Nanobody variants against a Eubacterium phage tail assembly protein

The surface covered by this nanobody, on a phage tail assembly protein from Eubacterium, is mostly helical, with adjoining loops, and mixes hydrophobic side chains with charged ones. Every structure here is a prediction, and every verdict on binding is computed from the modelled interface rather than measured.

Target sequence: MSKIIDITNKLAFEDNPRLKIKDTELEIDATAENMLKVMGLVSDRPTAKDVEELCKIIFTDDSKEKLSKMKLSFSDYQKVVMAAVELASGNDDADKNSGE

Starting nanobody: QVQLVETGGGLVQPGGSLRLSCTASGFPFGSYAMRWVRQAPGKGLEWLSGISAYLDKTTYADSVKGRFTISRDNAKNTLYLQMNSLQPDDTAVYFCAANSIFFSMRRSGLRSEQYWGQGTQVTVSS

A model of the two together, with the target as the first chain:
Amino acid sequence: MSKIIDITNKLAFEDNPRLKIKDTELEIDATAENMLKVMGLVSDRPTAKDVEELCKIIFTDDSKEKLSKMKLSFSDYQKVVMAAVELASGNDDADKNSGE
Amino acid sequence: QVQLVETGGGLVQPGGSLRLSCTASGFPFGSYAMRWVRQAPGKGLEWLSGISAYLDKTTYADSVKGRFTISRDNAKNTLYLQMNSLQPDDTAVYFCAANSIFFSMRRSGLRSEQYWGQGTQVTVSS
């Protein structure tokens, strides 16, 4: 008989993070699958193509539609996408403190 | 070549204020989380404050919370630390440091800052 180990109580099951822009909230689809894809695309100097691919991965379908309707400049669009990547990456700012 | 240069240190009386600046070159400053760290005489490094790359989320050590304010101006590639209500035990060399969230995401097991400045002396004395 194979072992069954229940780890449910070790998991947080947190809701997806959200970004607010004026009256609009954008939901970030921060699953492990999506974050693995994001890790393959990010760099210090993302190209316009990289930003577009990140947007397709990082936001829910509803949020991508909301973002498209805002008709942002490319500069603002890039800021929104990169802010979402930072938020989804989690504890980067706490990295120093948590690793003590 | 990457360079971080701190300025604005000096001698100040207890209760006084100073504003430190850290000017960056050689890397995409806006993509980096920035930190202030100090080293008092005969002591180890003490992390003081951090500001995130894109969200400008700020964090502070309890020892400086409420007295120090971190900020950044990406157009000037400059990080700031406003220090108020300074006391003699704030005497230290103050360093700025930088780390990309993307550098952290790709490195495993290491928790060192990617770039460091040379430091600026702050002395709080009567």

Residues are numbered sequentially along each chain, not by an antibody scheme. All mutations are in the binder, and each mutant is compared with the working design, the best-ranked sequence so far.

1. L55->K is predicted to be strongly deleterious. In CDR2, L55 rests against A83, E86 and L87 of a target helix, and its backbone hydrogen-bonds to that glutamate. With lysine, the binder cannot be placed reliably, perhaps because a charge is poorly accommodated beside alanine and leucine. The starting sequence stays.

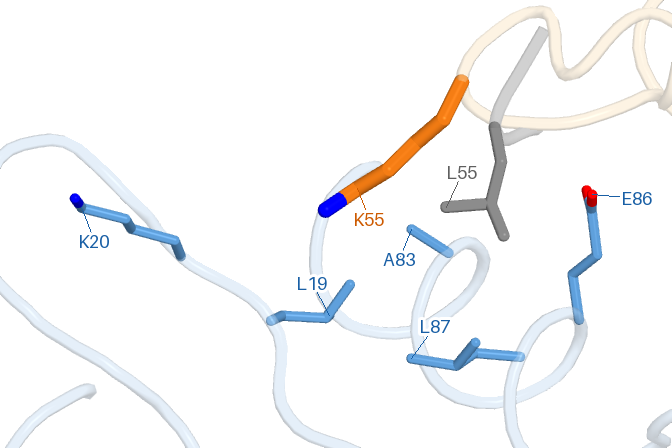
L55->K overlaid on the earlier pose, with the old side chain gray, the new one orange and target residues, including A83, E86 and L87, blue. In every panel, a dashed line is a polar contact in that particular model; the text goes by what most predictions agree on, which may be fewer bonds.

2. Y32->H with R106->K leaves predicted binding essentially unchanged. In CDR1, Y32 hydrogen-bonds to target D44, which histidine only grazes. In CDR3, R106 hydrogen-bonds to the backbone of target M39, whereas lysine finds no lasting partner. Neither bond appears essential, but the mutant is not adopted.

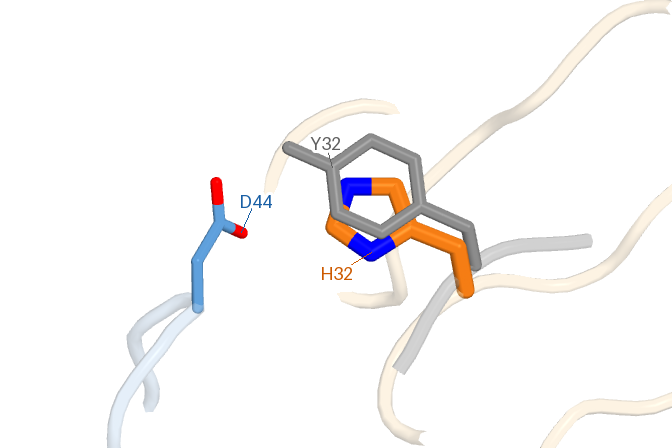
Y32->H beside target D44.

3. F102->L gives a predicted gain. This CDR3 side chain moves from target V42 and S43 to target M39 and V42, and the backbone of binder A53 gains a hydrogen bond to target E86. The smaller, branched leucine plausibly fits the two hydrophobic residues better than a flat ring. This becomes the working design.

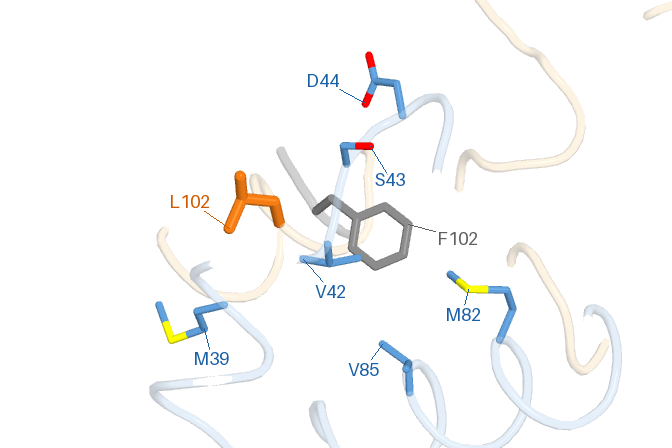
F102->L near target M39, V42 and S43.

4. With N99->E and E113->F, both in CDR3, predicted affinity increases. N99 only brushes target D93, while E99 forms a salt bridge with target K96. E113 has no stable contact, while F113 lies against that same lysine. The binder repositions, and its framework W47 gains a backbone hydrogen bond to target N97. Lysine offers both a charge and a hydrocarbon stem, so either mutation could contribute. Both are carried forward.

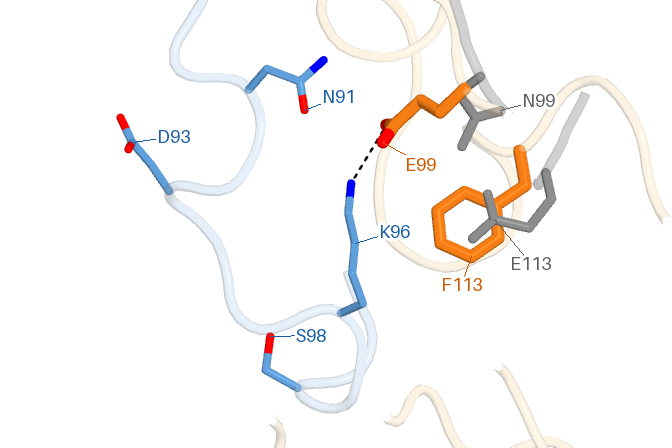
N99->E and E113->F near target D93 and K96.

5. R106->L with F113->L is predicted to be beneficial. The old side chains lean on target M39 and K96 respectively, and the leucines hardly reach them, so local contacts do not explain the gain. It may arise at target D93, which gains a salt bridge with binder R35, a hydrogen bond with binder T59 and packing from binder W47, although hydrogen bonds from binder S52 and S104 disappear. Both leucines enter the working design.

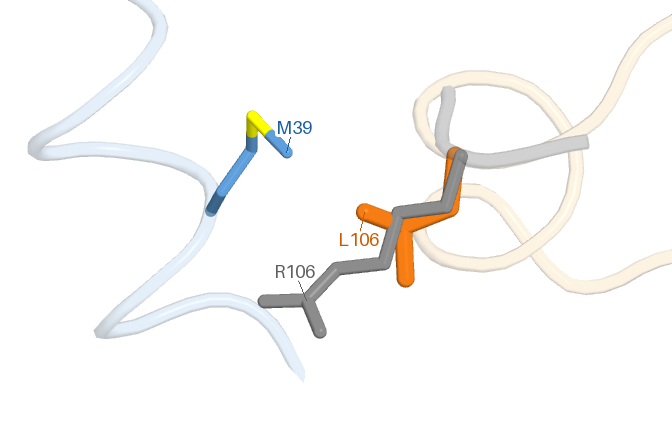
R106->L beside target M39.

6. P28->D with I101->V brings a large predicted loss. In CDR1, P28 touches target D44 and R45, but aspartate keeps only the arginine. In CDR3, I101 spans target V42, V85 and E86, but the shorter valine reaches only V42. Thinner packing and an added acid near target D44 are both plausible causes. Neither mutation is kept.

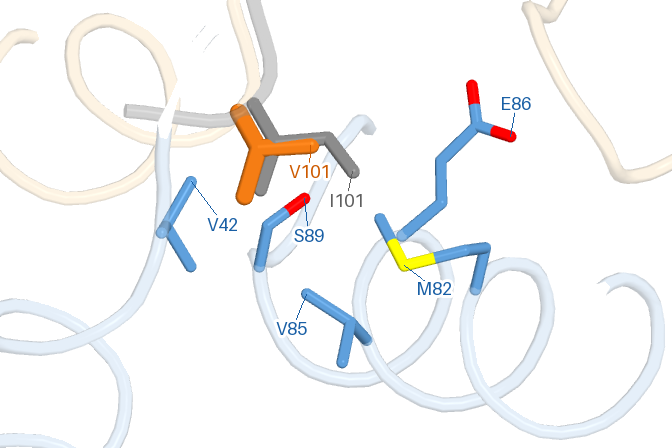
I101->V near target V42, V85 and E86.

7. Predicted binding is sharply reduced by G109->Y with S112->Y. In CDR3, the G109 backbone hydrogen-bonds to target D95, and S112 to target K96. Neither tyrosine holds a contact, and the binder shifts, losing its R35 salt bridge to target D93. This stretch may lack room for two rings, and the small residues stay.

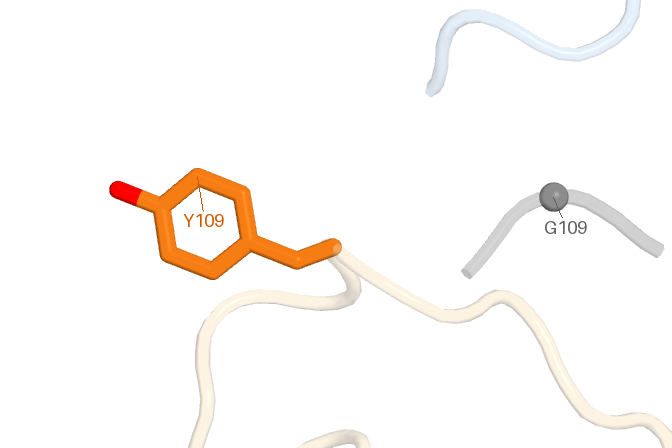
G109->Y, with the old binder overlaid on the new pose and no target residue near enough to draw.

8. Y54->D is predicted to be harmful. In CDR2, Y54 lies across target M82, A83 and E86. Aspartate keeps the first two contacts and the backbone hydrogen bond to target E86, but replaces packing against that glutamate with a nearby negative charge. Repulsion is a likely cost, and tyrosine is retained.

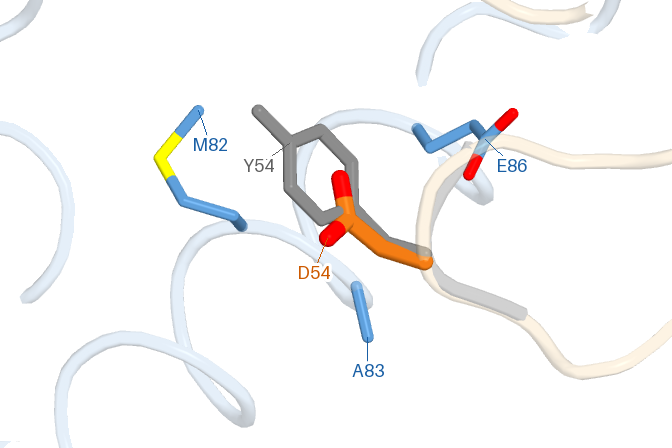
Y54->D beside target M82, A83 and E86.

9. With M105->Y, predicted affinity decreases. This CDR3 methionine sits against target M39 and S89. Tyrosine keeps both and adds target M35, yet binder L102 loses its contact with target V42. The ring may disturb neighbouring packing by more than its extra reach is worth, so methionine stays.

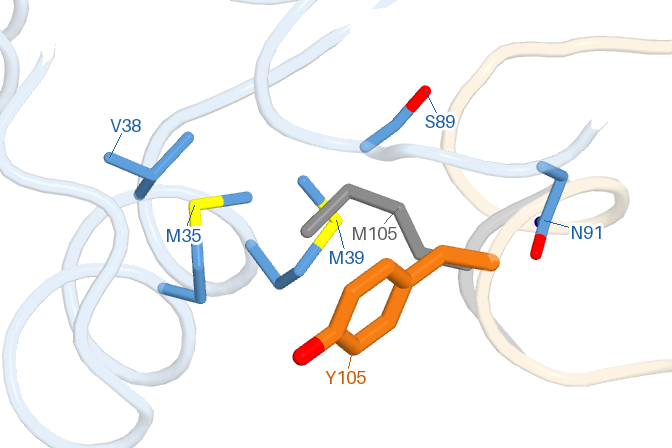
M105->Y among target M35, M39 and S89.

10. E99->F with L110->I gives a predicted loss. Phenylalanine settles against target N91 in place of the salt bridge to target K96. In the same loop, L110 packs against that lysine, whereas isoleucine merely skims target G99. Both mutations withdraw a partner from the lysine, which probably outweighs new polar contacts elsewhere. Neither is adopted.

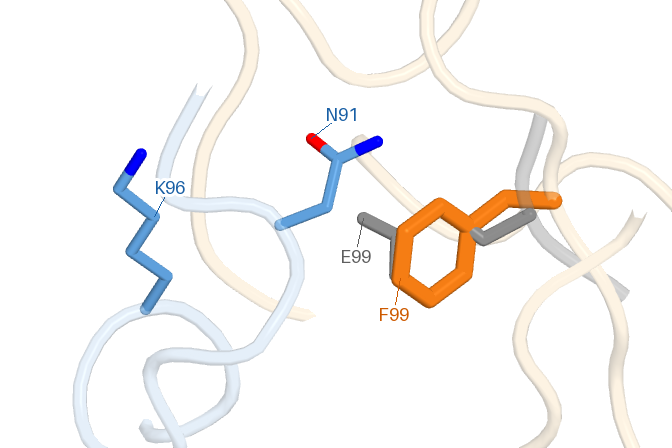
E99->F near target N91 and K96.

11. L55->K with L102->W is predicted to be severely harmful. The leucines cover separate hydrophobic patches, target A83 and L87 for the first and target M39 and V42 for the second. The mutant yields no trustworthy binding arrangement. Since lysine alone has that effect in mutant 1, tryptophan cannot be judged separately. Both leucines stay.

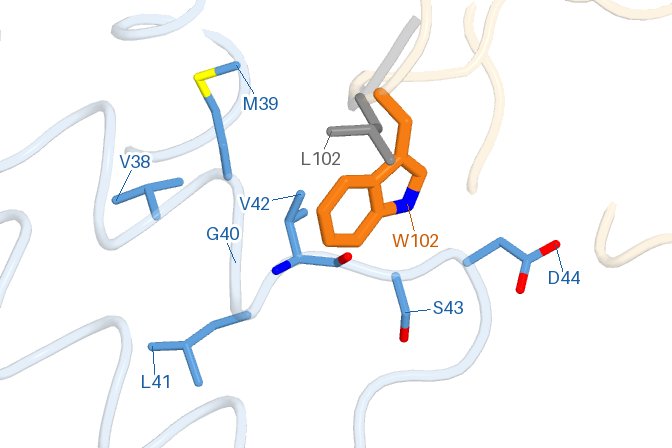
L102->W overlaid on the earlier pose, near target M39, V42 and S43.

12. I101->T greatly reduces predicted binding. Threonine still touches target V42 but gives up isoleucine's contacts with target V85 and E86. This single mutation isolates the position, suggesting that it needs enough nonpolar length to link the target's loop and helix. The working design is unchanged.

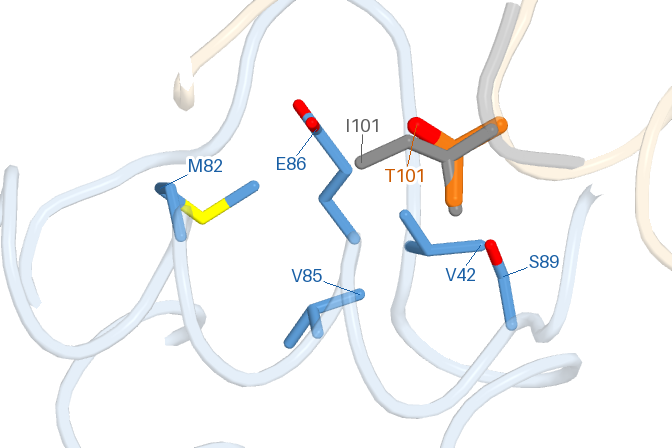
I101->T near target V42, V85 and E86.

13. A large predicted loss follows E99->S with S112->D. The salt bridge from E99 and the hydrogen bond from S112, both to target K96, vanish, and neither replacement engages the target consistently. The binder moves, and its W47 loses contacts with target D93, K96 and N97. An acid at 112 apparently cannot stand in for one at 99, and the mutant is dropped.

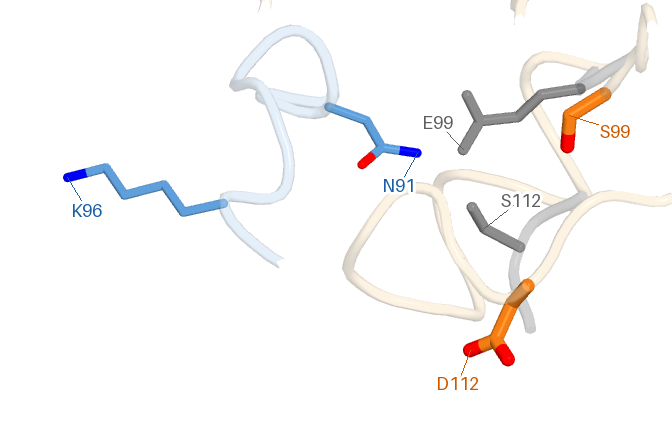
E99->S and S112->D near target N91 and K96.

14. P28->K with S31->R is predicted to be strongly deleterious. Lysine trades proline's packing against target D44 and R45 for a glancing contact with D44. Arginine preserves serine's hydrogen bond to the backbone of target D44 and also reaches target P46, but binder L102 slips off target V42. Neither new charge forms a salt bridge, so shape may matter more here. CDR1 stays as it is.

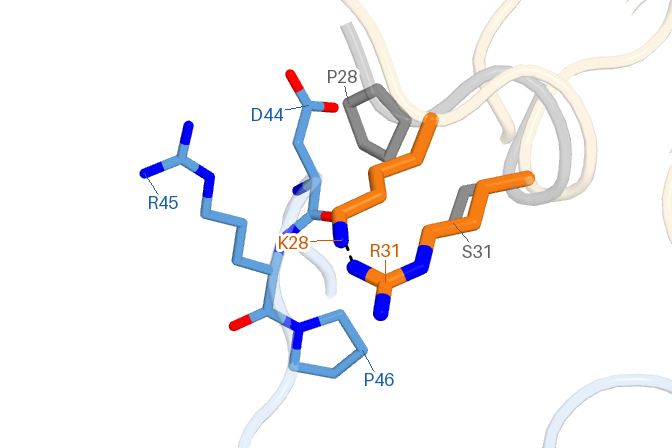
S31->R and P28->K beside target D44, R45 and P46.

15. With G50->P and L55->G in CDR2, predicted affinity decreases steeply. G50 scarcely meets target D93, while L55 covers target A83, E86 and L87, and no dependable complex is modelled for the mutant. Glycine removes a hydrophobic side chain and proline may strain the backbone, so either could be responsible. Neither is kept.

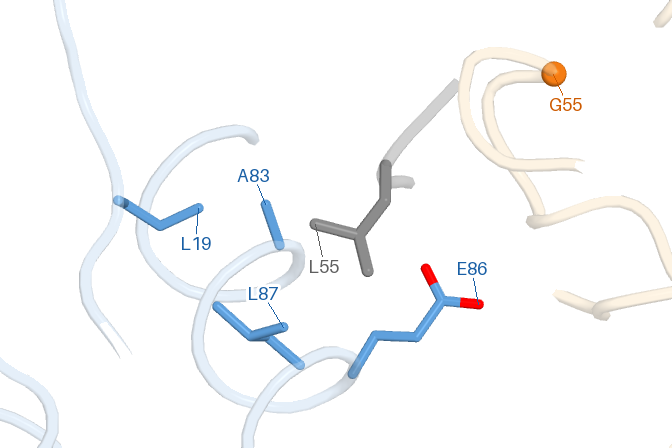
L55->G overlaid on the earlier pose, near target A83, E86 and L87.

16. T59->V with I101->Y produces a large predicted loss. In CDR2, valine keeps threonine's packing against target D93 but lacks the hydroxyl for its hydrogen bond. Tyrosine retains isoleucine's contacts and adds hydrogen bonds to target V85, E86 and S89, yet the pose changes and binder W47 loses contacts with target K96 and N97. The ring's bulk or the missing hydroxyl may unsettle the binder, and the mutant is set aside.

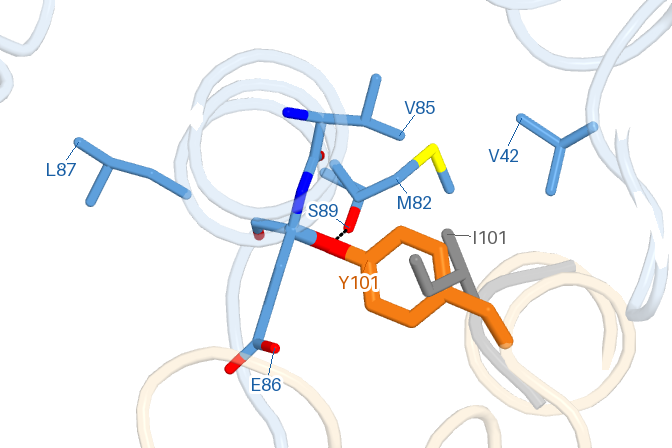
I101->Y among target V42, V85, E86 and S89.

17. I101->V with L113->F is predicted to be deleterious. Valine again loses target V85 and E86, while phenylalanine packs against target K96, which leucine hardly reaches. The lost helix contacts are the likelier cause, given mutants 6 and 12, although the pair does not separate the effects. Neither is carried forward.

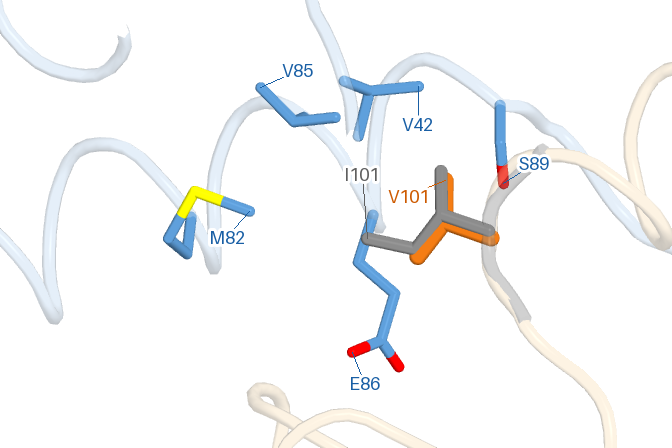
I101->V beside target V42, V85 and E86.

The best-ranked design is mutant 5, which differs from the start by N99->E, F102->L, R106->L and E113->L. Its predicted binding is greatly improved, and its interface is modelled with confidence.

Final nanobody: QVQLVETGGGLVQPGGSLRLSCTASGFPFGSYAMRWVRQAPGKGLEWLSGISAYLDKTTYADSVKGRFTISRDNAKNTLYLQMNSLQPDDTAVYFCAAESILFSMLRSGLRSLQYWGQGTQVTVSS

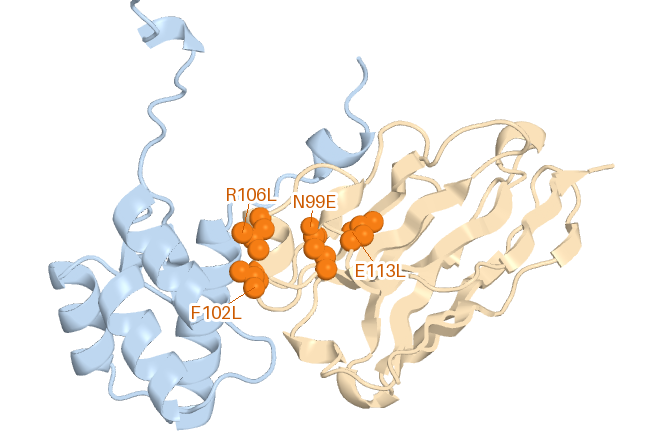
The final complex, with the target pale blue, the binder pale orange and side chains that differ from the start as orange spheres.

On this target's hydrophobic patches, the predictions favor medium-sized nonpolar side chains: binder L55 against target A83 and L87, binder I101 across target V42 and V85, and binder L102 and M105 around target M39. Binder Y54 lies over target E86, which also takes hydrogen bonds from the CDR2 backbone.

At the charged sites, they favor well-placed polar partners: binder E99 and S112 for target K96, and binder R35 and T59 for target D93, with binder W47 packed against both. Compact binder residues P28 and S31 suit the loop around target D44, while binder positions 106 and 113 accept leucines that make little contact.

The predictions argue against lysine at binder position 55, an acid at 54, a shorter or more polar residue at 101, and stripping target K96 of its partners. Mutants with tyrosine at binder position 101 or 105 also rank lower despite touching more of the target, so added contacts seem worthwhile only when the rest of the interface stays in place.